# Side-chain substitutions in a minibinder against a SARP family activator

The target was a DNA-binding SARP family transcriptional activator from Nonomuraea, possibly a single domain of it: MEKVSLDTSMTFAILGPLEVRRDGEVVEIAGQRLRTLLGLLVVEAGRTVPPATLMAGVWAERPPDGVANALQALVSRLRAALGKNPVRQLVVAEQAGYRLVAGPDQVDAHRFAVLAREGQARLAEGDAATAAGVLREALALWRGPALADLADREVVAAYVSATRLLRHPLRPGPHSRQARHPGPGRSAHNTLSGSLTRGS

The starting design was a 73-residue minibinder: SEERKRLLAEARVELLLANLLARPIKASNGDAFDADFREVLRELDEFDYDPADRAMFRRLLKEQVDELKEKFR

Folding the sequences together gives this model.
Amino acid sequence: MEKVSLDTSMTFAILGPLEVRRDGEVVEIAGQRLRTLLGLLVVEAGRTVPPATLMAGVWAERPPDGVANALQALVSRLRAALGKNPVRQLVVAEQAGYRLVAGPDQVDAHRFAVLAREGQARLAEGDAATAAGVLREALALWRGPALADLADREVVAAYVSATRLLRHPLRPGPHSRQARHPGPGRSAHNTLSGSLTRGS
Amino acid sequence: SEERKRLLAEARVELLLANLLARPIKASNGDAFDADFREVLRELDEFDYDPADRAMFRRLLKEQVDELKEKFR
């Protein structure tokens, strides 16, 4: 039901300060706990996030008594802040947790991952002009450090999960060589950062 | 062609930056971004490039990093 259920008026941005828009207008999500909950859901948009993950992200080392009830209340507040649409519910409760219903075009991090992988594929094919264009578009999505206005430890953990959209590190094309970066010779395997094993 | 070579270098730089930006960001981050950039430059010195190609790659990378840092201010 994804395509029929999508509220395409909504966009979610995490490549910078957390931002939600409806029909181009900012939707105010106030309060650090509410913004953290939303950030965790947007990072995993379209996928179910377990309640334990949400609780740990929102309250970290200081859960309240009755943290499960506190999470339910926070989700209820988030739904109200996002606006109700009985036909196109944005945050759904499932047996395994909660899920933000959003398609790939509605989340800047998802758009970034698609463009970055397309650029990598075009580089591998030798289509340098297309690769440069789509990679420039991918970089243009960034407005600042990811989740910049949610700079606590739980936000960092959620961002680590989001960067797994690039689980297989993107690599520069070889300059007439295959393999890893060279050490003095041959290798061009490593991405610049991110992964010592390079997923490769 | 020389133009294709230049576009390839640009695309490689942009891909490296995409990887850099996708890394987890630590809470005290201004200096972390500069440290990550310096690590990228250090990794470039490990590549067995023609010196002229390496110089062009480093220049393009620095230019785009400076642009991003200005945008993130």

All structures and binding outcomes were computational estimates, and none was measured.

The site was largely helical. The binder's first helix lay along a nonpolar stretch of the target that included Leu123, Ala128, Ala132, Leu135 and Leu139, flanked by Arg136, while its fourth helix met the loop from Trp142 to Pro145. Throughout, residues numbered above 100 are the target's and the others are the binder's. Each variant was built on, and compared with, the best design so far, called the baseline.

## Arg23→Glu/Ile25→Glu

The computed verdict on Arg23→Glu/Ile25→Glu was improved binding, and both substitutions were carried forward. Ile25 had only grazed the target, whereas Glu25 rested against Val160 and formed a salt bridge with Arg164. Position 23 went from no stable contact to brushing Arg167. The binder shifted, giving Ala27 a backbone hydrogen bond with Ala146. Negative charge probably suited these arginines, although neither substitution was tested alone.

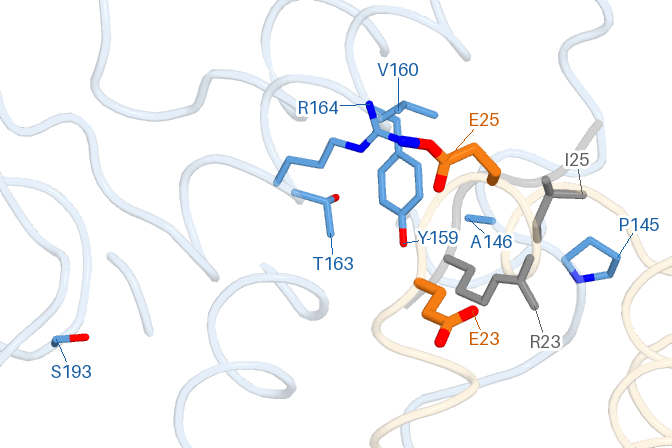
Arg23→Glu/Ile25→Glu, with old side chains in gray, new ones in orange and target residues, including Val160 and Arg164, in blue. These views use one predicted model apiece and draw its polar contacts as dashes; the text follows the consensus of the predictions, so the two can differ.

## Asn19→Gln/Ala22→Ser

Predicted affinity after Asn19→Gln/Ala22→Ser was greatly reduced. Ala22 had leaned on Arg167, but in a shifted pose Ser22 only skimmed Phe112, Thr163 and Leu166. Gln19 added faint contacts where Asn19 had no steady partner. Serine, a poorer helix former than alanine, may have unsettled the first helix.

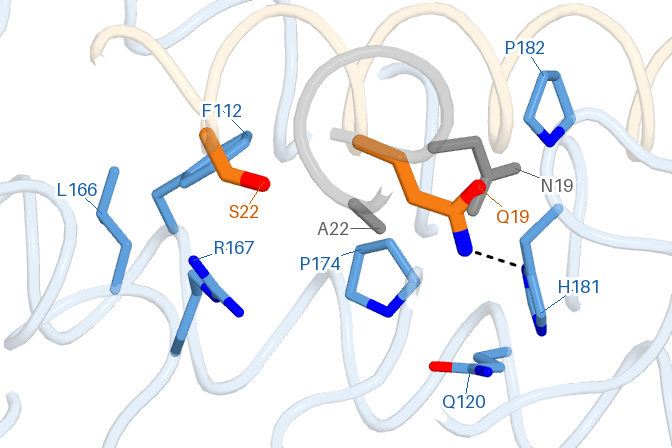
Asn19→Gln/Ala22→Ser with target Phe112, Gln120, Leu166 and Arg167.

## Leu17→Arg/Lys71→Ser

Leu17→Arg/Lys71→Ser was a large loss for modelled binding. Leu17 had covered Leu139 and Lys71 had hydrogen-bonded to the Trp142 backbone, but the variant could not be placed reliably. Plausibly, arginine was unsuited to a leucine partner, or serine was too short to reach the loop.

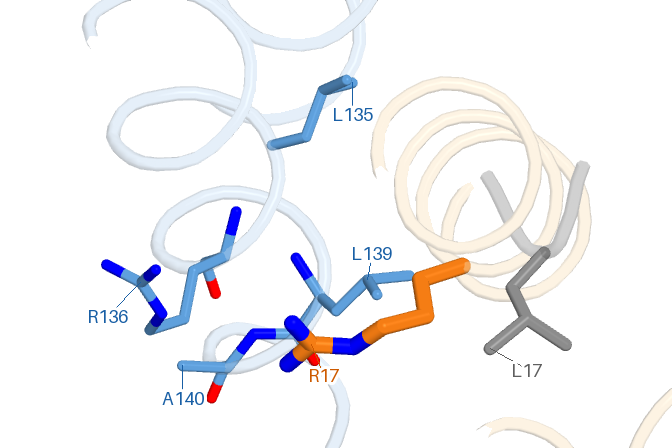
Leu17→Arg, overlaid on the earlier pose, with target Arg136 and Leu139.

## Glu23→Asp/Glu25→Lys

The binder with Glu23→Asp/Glu25→Lys was predicted to fall far below the baseline. No dependable pose emerged. Aspartate kept the charge near Arg167, whereas lysine reversed the one paired with Arg164, making repulsion at position 25 the likelier explanation.

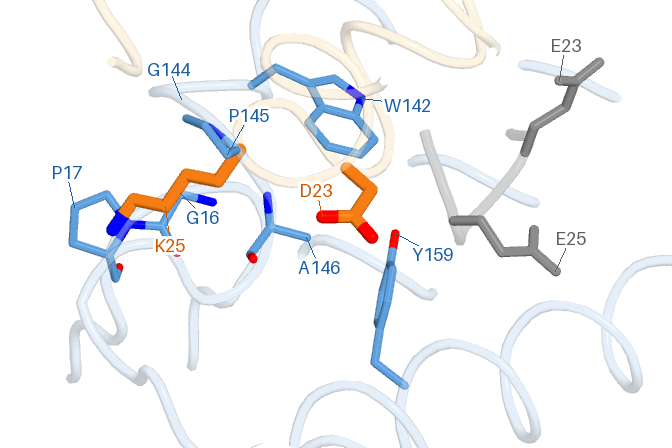
Glu23→Asp/Glu25→Lys, overlaid on the earlier pose, with target Trp142, Ala146 and Tyr159.

## Tyr49→Lys/Leu68→Gln/Lys71→Arg

With Tyr49→Lys/Leu68→Gln/Lys71→Arg in place, predicted binding was much weaker. The binder moved, and Arg71 bonded to the backbone of Leu139 instead of Trp142. Position 49 stayed off the target, while Gln68 newly grazed Leu139 and Trp142. Leu68, which had lacked a stable target contact, may have supported the binder's own fold.

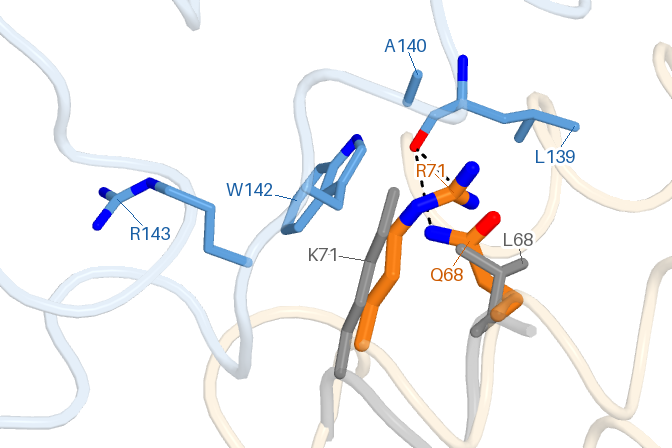
Leu68→Gln/Lys71→Arg with target Leu139 and Trp142.

## Glu14→Met/Leu68→Gln

Against the baseline, Glu14→Met/Leu68→Gln lost heavily on computed binding. Glu14 had lain across Leu135 and Leu139 while pairing with Arg136, and the variant found no convincing placement. Methionine could not supply that salt bridge, although Gln68 may also have contributed.

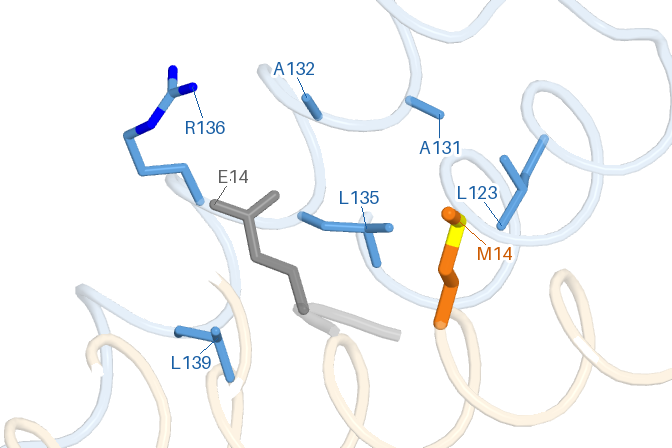
Glu14→Met, overlaid on the earlier pose, with target Leu135, Arg136 and Leu139.

## Asn19→Gln/Leu68→Gln

The prediction for Asn19→Gln/Leu68→Gln was sharply reduced binding. Neither original residue had held the target steadily. In a shifted pose Gln19 gained Leu170 and Gln68 remained unengaged, so the contacts did not explain the loss. All three variants containing Gln68 fared poorly, but none isolated it.

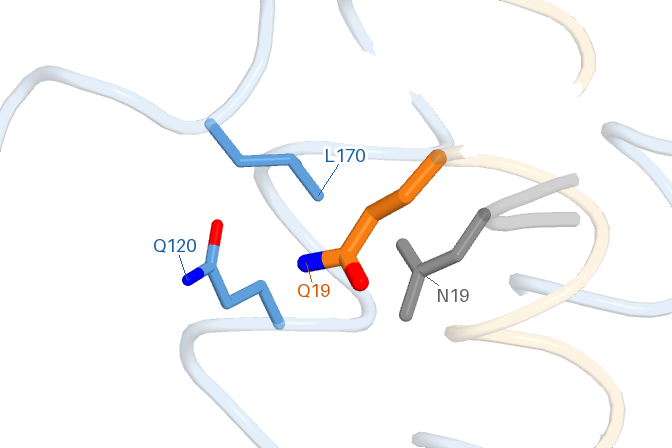
Asn19→Gln with target Gln120 and Leu170.

## Glu10→Gln/Phe72→Met

Expected affinity after Glu10→Gln/Phe72→Met dropped steeply. Gln10 stayed against Ala132 but lost the salt bridge to Arg136, and Met72 left the Gly144 and Pro145 surface that Phe72 had covered. The shifted binder also lost its hydrogen bonds to Trp142 and Ala146, which new contacts with Arg167 apparently could not offset.

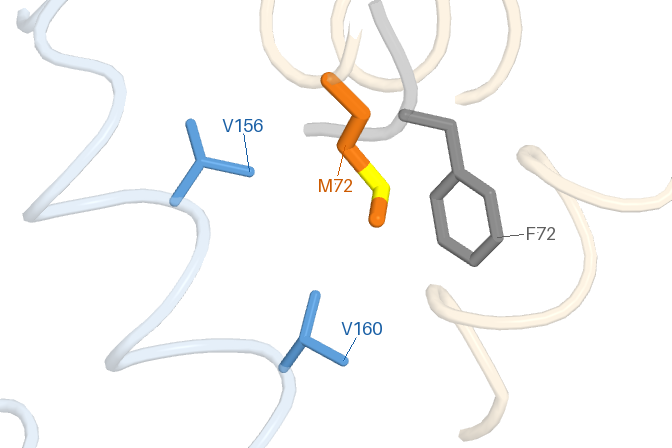
Phe72→Met with target Val156 and Val160.

## Leu7→Ile/Arg12→Gln/Ser28→Val

Leu7→Ile/Arg12→Gln/Ser28→Val was a gain for predicted binding, and all three substitutions joined the baseline. Ile7 retained Ala128 and Ala129, position 12 exchanged Leu123 for Ser195, and Val28 reached Val156 as well as serine's former partner, Tyr159. As the pose adjusted, Leu16 met Thr191 and Tyr49 met Leu196, while Glu25 left Val160. Added nonpolar contact may explain the gain, but no single substitution could be credited.

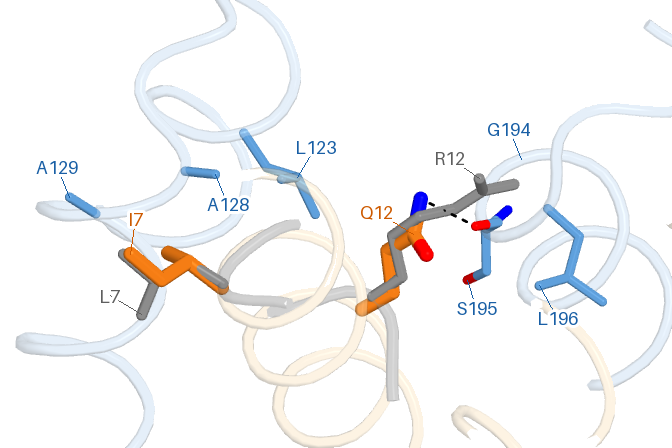
Leu7→Ile/Arg12→Gln with target Leu123, Ala128, Ala129 and Ser195.

## Leu21→Ile/Tyr49→Trp

The binder with Leu21→Ile/Tyr49→Trp was computed to trail the new baseline by a wide margin. Position 21 moved from Trp142 to Phe112, Ala116 and Gln120, and position 49 from Leu196 to Leu123 and Ala128. The bridge between Glu25 and Arg164 broke, suggesting that the altered branching or bulk did not fit the previous arrangement.

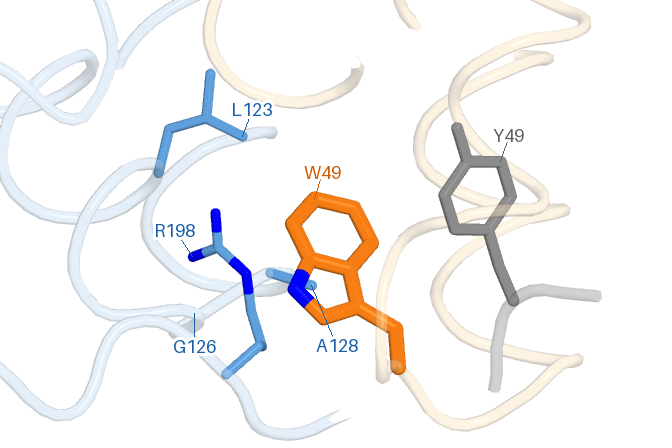
Tyr49→Trp with target Leu123 and Ala128.

## Phe47→Tyr/Phe72→Leu

With Phe47→Tyr/Phe72→Leu in place, modelled binding was far poorer. Phe47 had merely brushed Arg198, whereas Tyr47 hydrogen-bonded to Ser193. Leu72 kept Gly144 and Pro145 but lost Trp142, as did neighbouring Lys71. The phenyl ring at position 72 may therefore have mattered more than the added hydrogen bond.

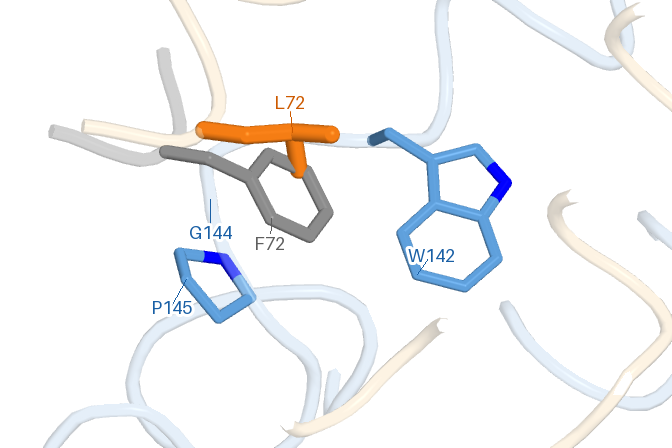
Phe72→Leu with target Trp142, Gly144 and Pro145.

## Glu39→Thr/Glu43→His/Phe47→Tyr

Against the baseline, Glu39→Thr/Glu43→His/Phe47→Tyr lost badly on predicted binding. Both glutamates had hydrogen-bonded to His189. The variant adopted a different pose in which none of the new residues held the target, suggesting that the acidic pair had helped position the third helix.

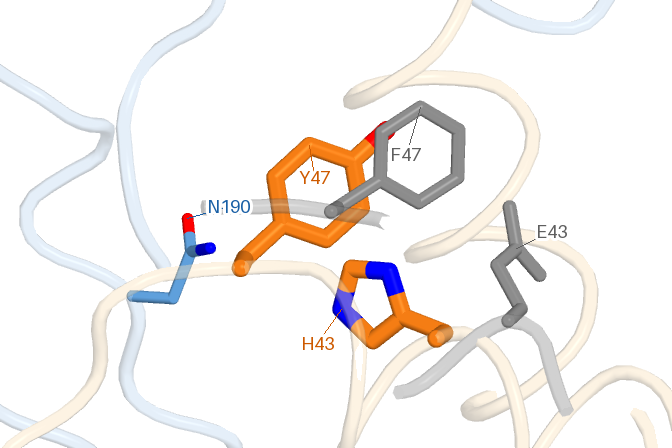
Glu43→His/Phe47→Tyr with target Asn190.

## Ala11→Tyr/Tyr49→Ile/Phe72→Trp

The computed verdict on Ala11→Tyr/Tyr49→Ile/Phe72→Trp was greatly reduced binding. The pose became uncertain. Ala11 had nestled among Leu123, Ala131 and Ala132, probably leaving no room for tyrosine, although the substitutions facing Leu196 and the Trp142 loop could also have interfered.

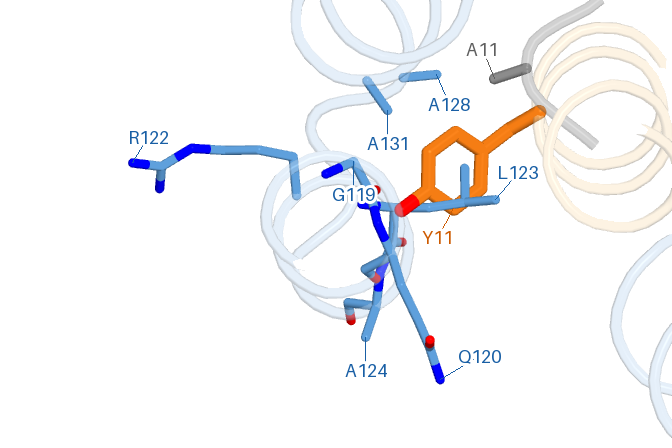
Ala11→Tyr, overlaid on the earlier pose, with target Leu123, Ala128 and Ala131.

## Leu8→Met/Leu21→His/Phe72→Tyr

Predicted affinity after Leu8→Met/Leu21→His/Phe72→Tyr was much lower. In a different pose, Met8 added Leu123 to its Ala128 contact and His21 still met Trp142, but Tyr72 lost the loop that Phe72 had held. Extra polarity at position 21 or 72 may have been unfavourable around the tryptophan.

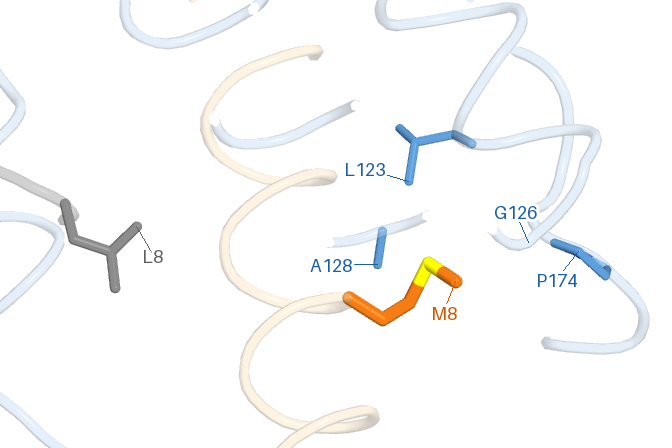
Leu8→Met with target Leu123 and Ala128.

## Leu15→Met/Glu25→Pro/Tyr49→Glu

Leu15→Met/Glu25→Pro/Tyr49→Glu was a loss for predicted binding, though less severe than the preceding one. Met15 preserved the contacts with Gln120, Leu123 and Leu135, but Pro25 gave up Arg164 and Glu49 gave up Leu196 as the binder shifted. Either missing contact could account for the decline.

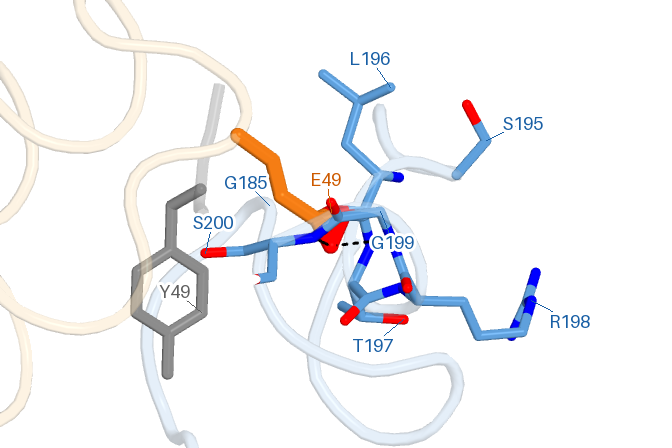
Tyr49→Glu with target Leu196 and Arg198.

## Ile7→Phe/Glu25→Gln/Ala27→Ile

The binder with Ile7→Phe/Glu25→Gln/Ala27→Ile was predicted to underperform the baseline severely. Phe7 kept Ala128 and Ala129, but neutral Gln25 lost the Arg164 salt bridge. Ile27 touched Trp142 and Ala146 without alanine's backbone hydrogen bond or Tyr159 contact, perhaps because its bulk held the chains apart.

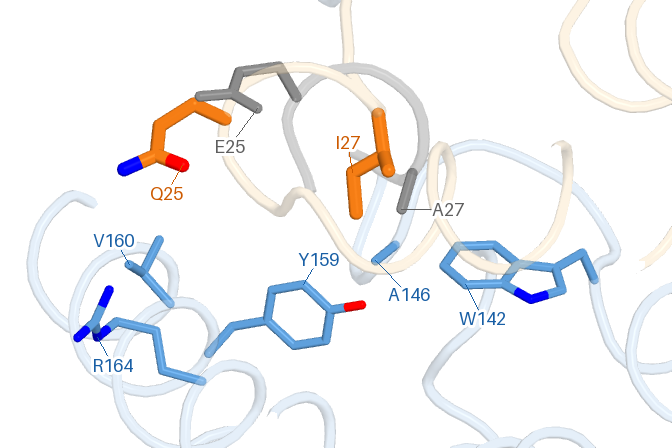
Glu25→Gln/Ala27→Ile with target Trp142, Ala146, Tyr159 and Arg164.

## Val28→Ile/Phe47→Leu/Lys71→Gln

With Val28→Ile/Phe47→Leu/Lys71→Gln in place, computed binding fell far short of the baseline. The binder sat differently: position 28 lost Val156 and Tyr159, position 47 lost its faint Arg198 contact, and Gln71 lay against Val156 instead of bonding to Trp142. The rearrangement obscured which substitution was responsible.

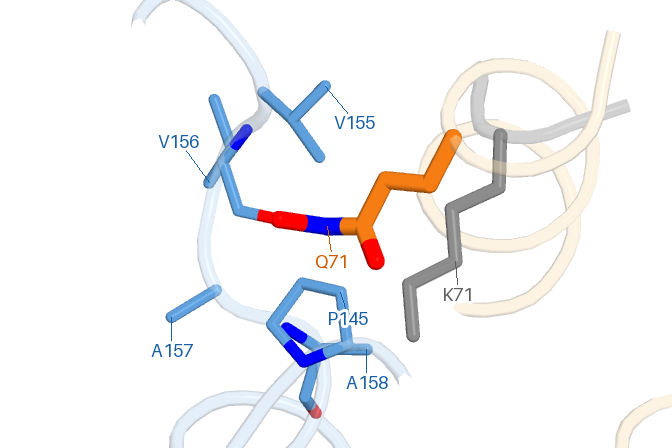
Lys71→Gln with target Pro145 and Val156.

## The final design and the preferences of the site

The best design carried Leu7→Ile/Arg12→Gln/Arg23→Glu/Ile25→Glu/Ser28→Val. Its interface was modelled with confidence, and it was predicted to bind far better than the starting design.

Its sequence was: SEERKRILAEAQVELLLANLLAEPEKAVNGDAFDADFREVLRELDEFDYDPADRAMFRRLLKEQVDELKEKFR

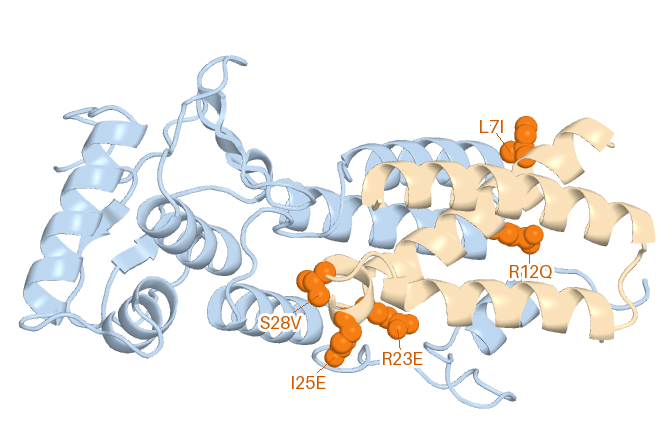
The final complex, with the target in pale blue, the binder in pale orange and side chains that differ from the start as orange spheres.

Because substitutions always came in groups, preferences at individual positions remained inferences. Along the first helix, the predictions favoured aliphatic residues at 7, 8, 15, 17 and 21, a small alanine at 11, and glutamates at 10 and 14 beside Arg136. Around the second helix, they favoured acidic residues at 23 and 25, the latter pairing with Arg164, together with alanine at 27 close to the Ala146 backbone and valine at 28 against Val156 and Tyr159.

Elsewhere, the favoured interface placed Glu39 and Glu43 at His189, Tyr49 on Leu196, and Lys71 and Phe72 on the Trp142 loop. The predictions argued against removing or reversing the charges paired with target arginines, enlarging Ala11 or Ala27, introducing glutamine at 68, and replacing Leu21, Lys71 or Phe72, even with similar side chains.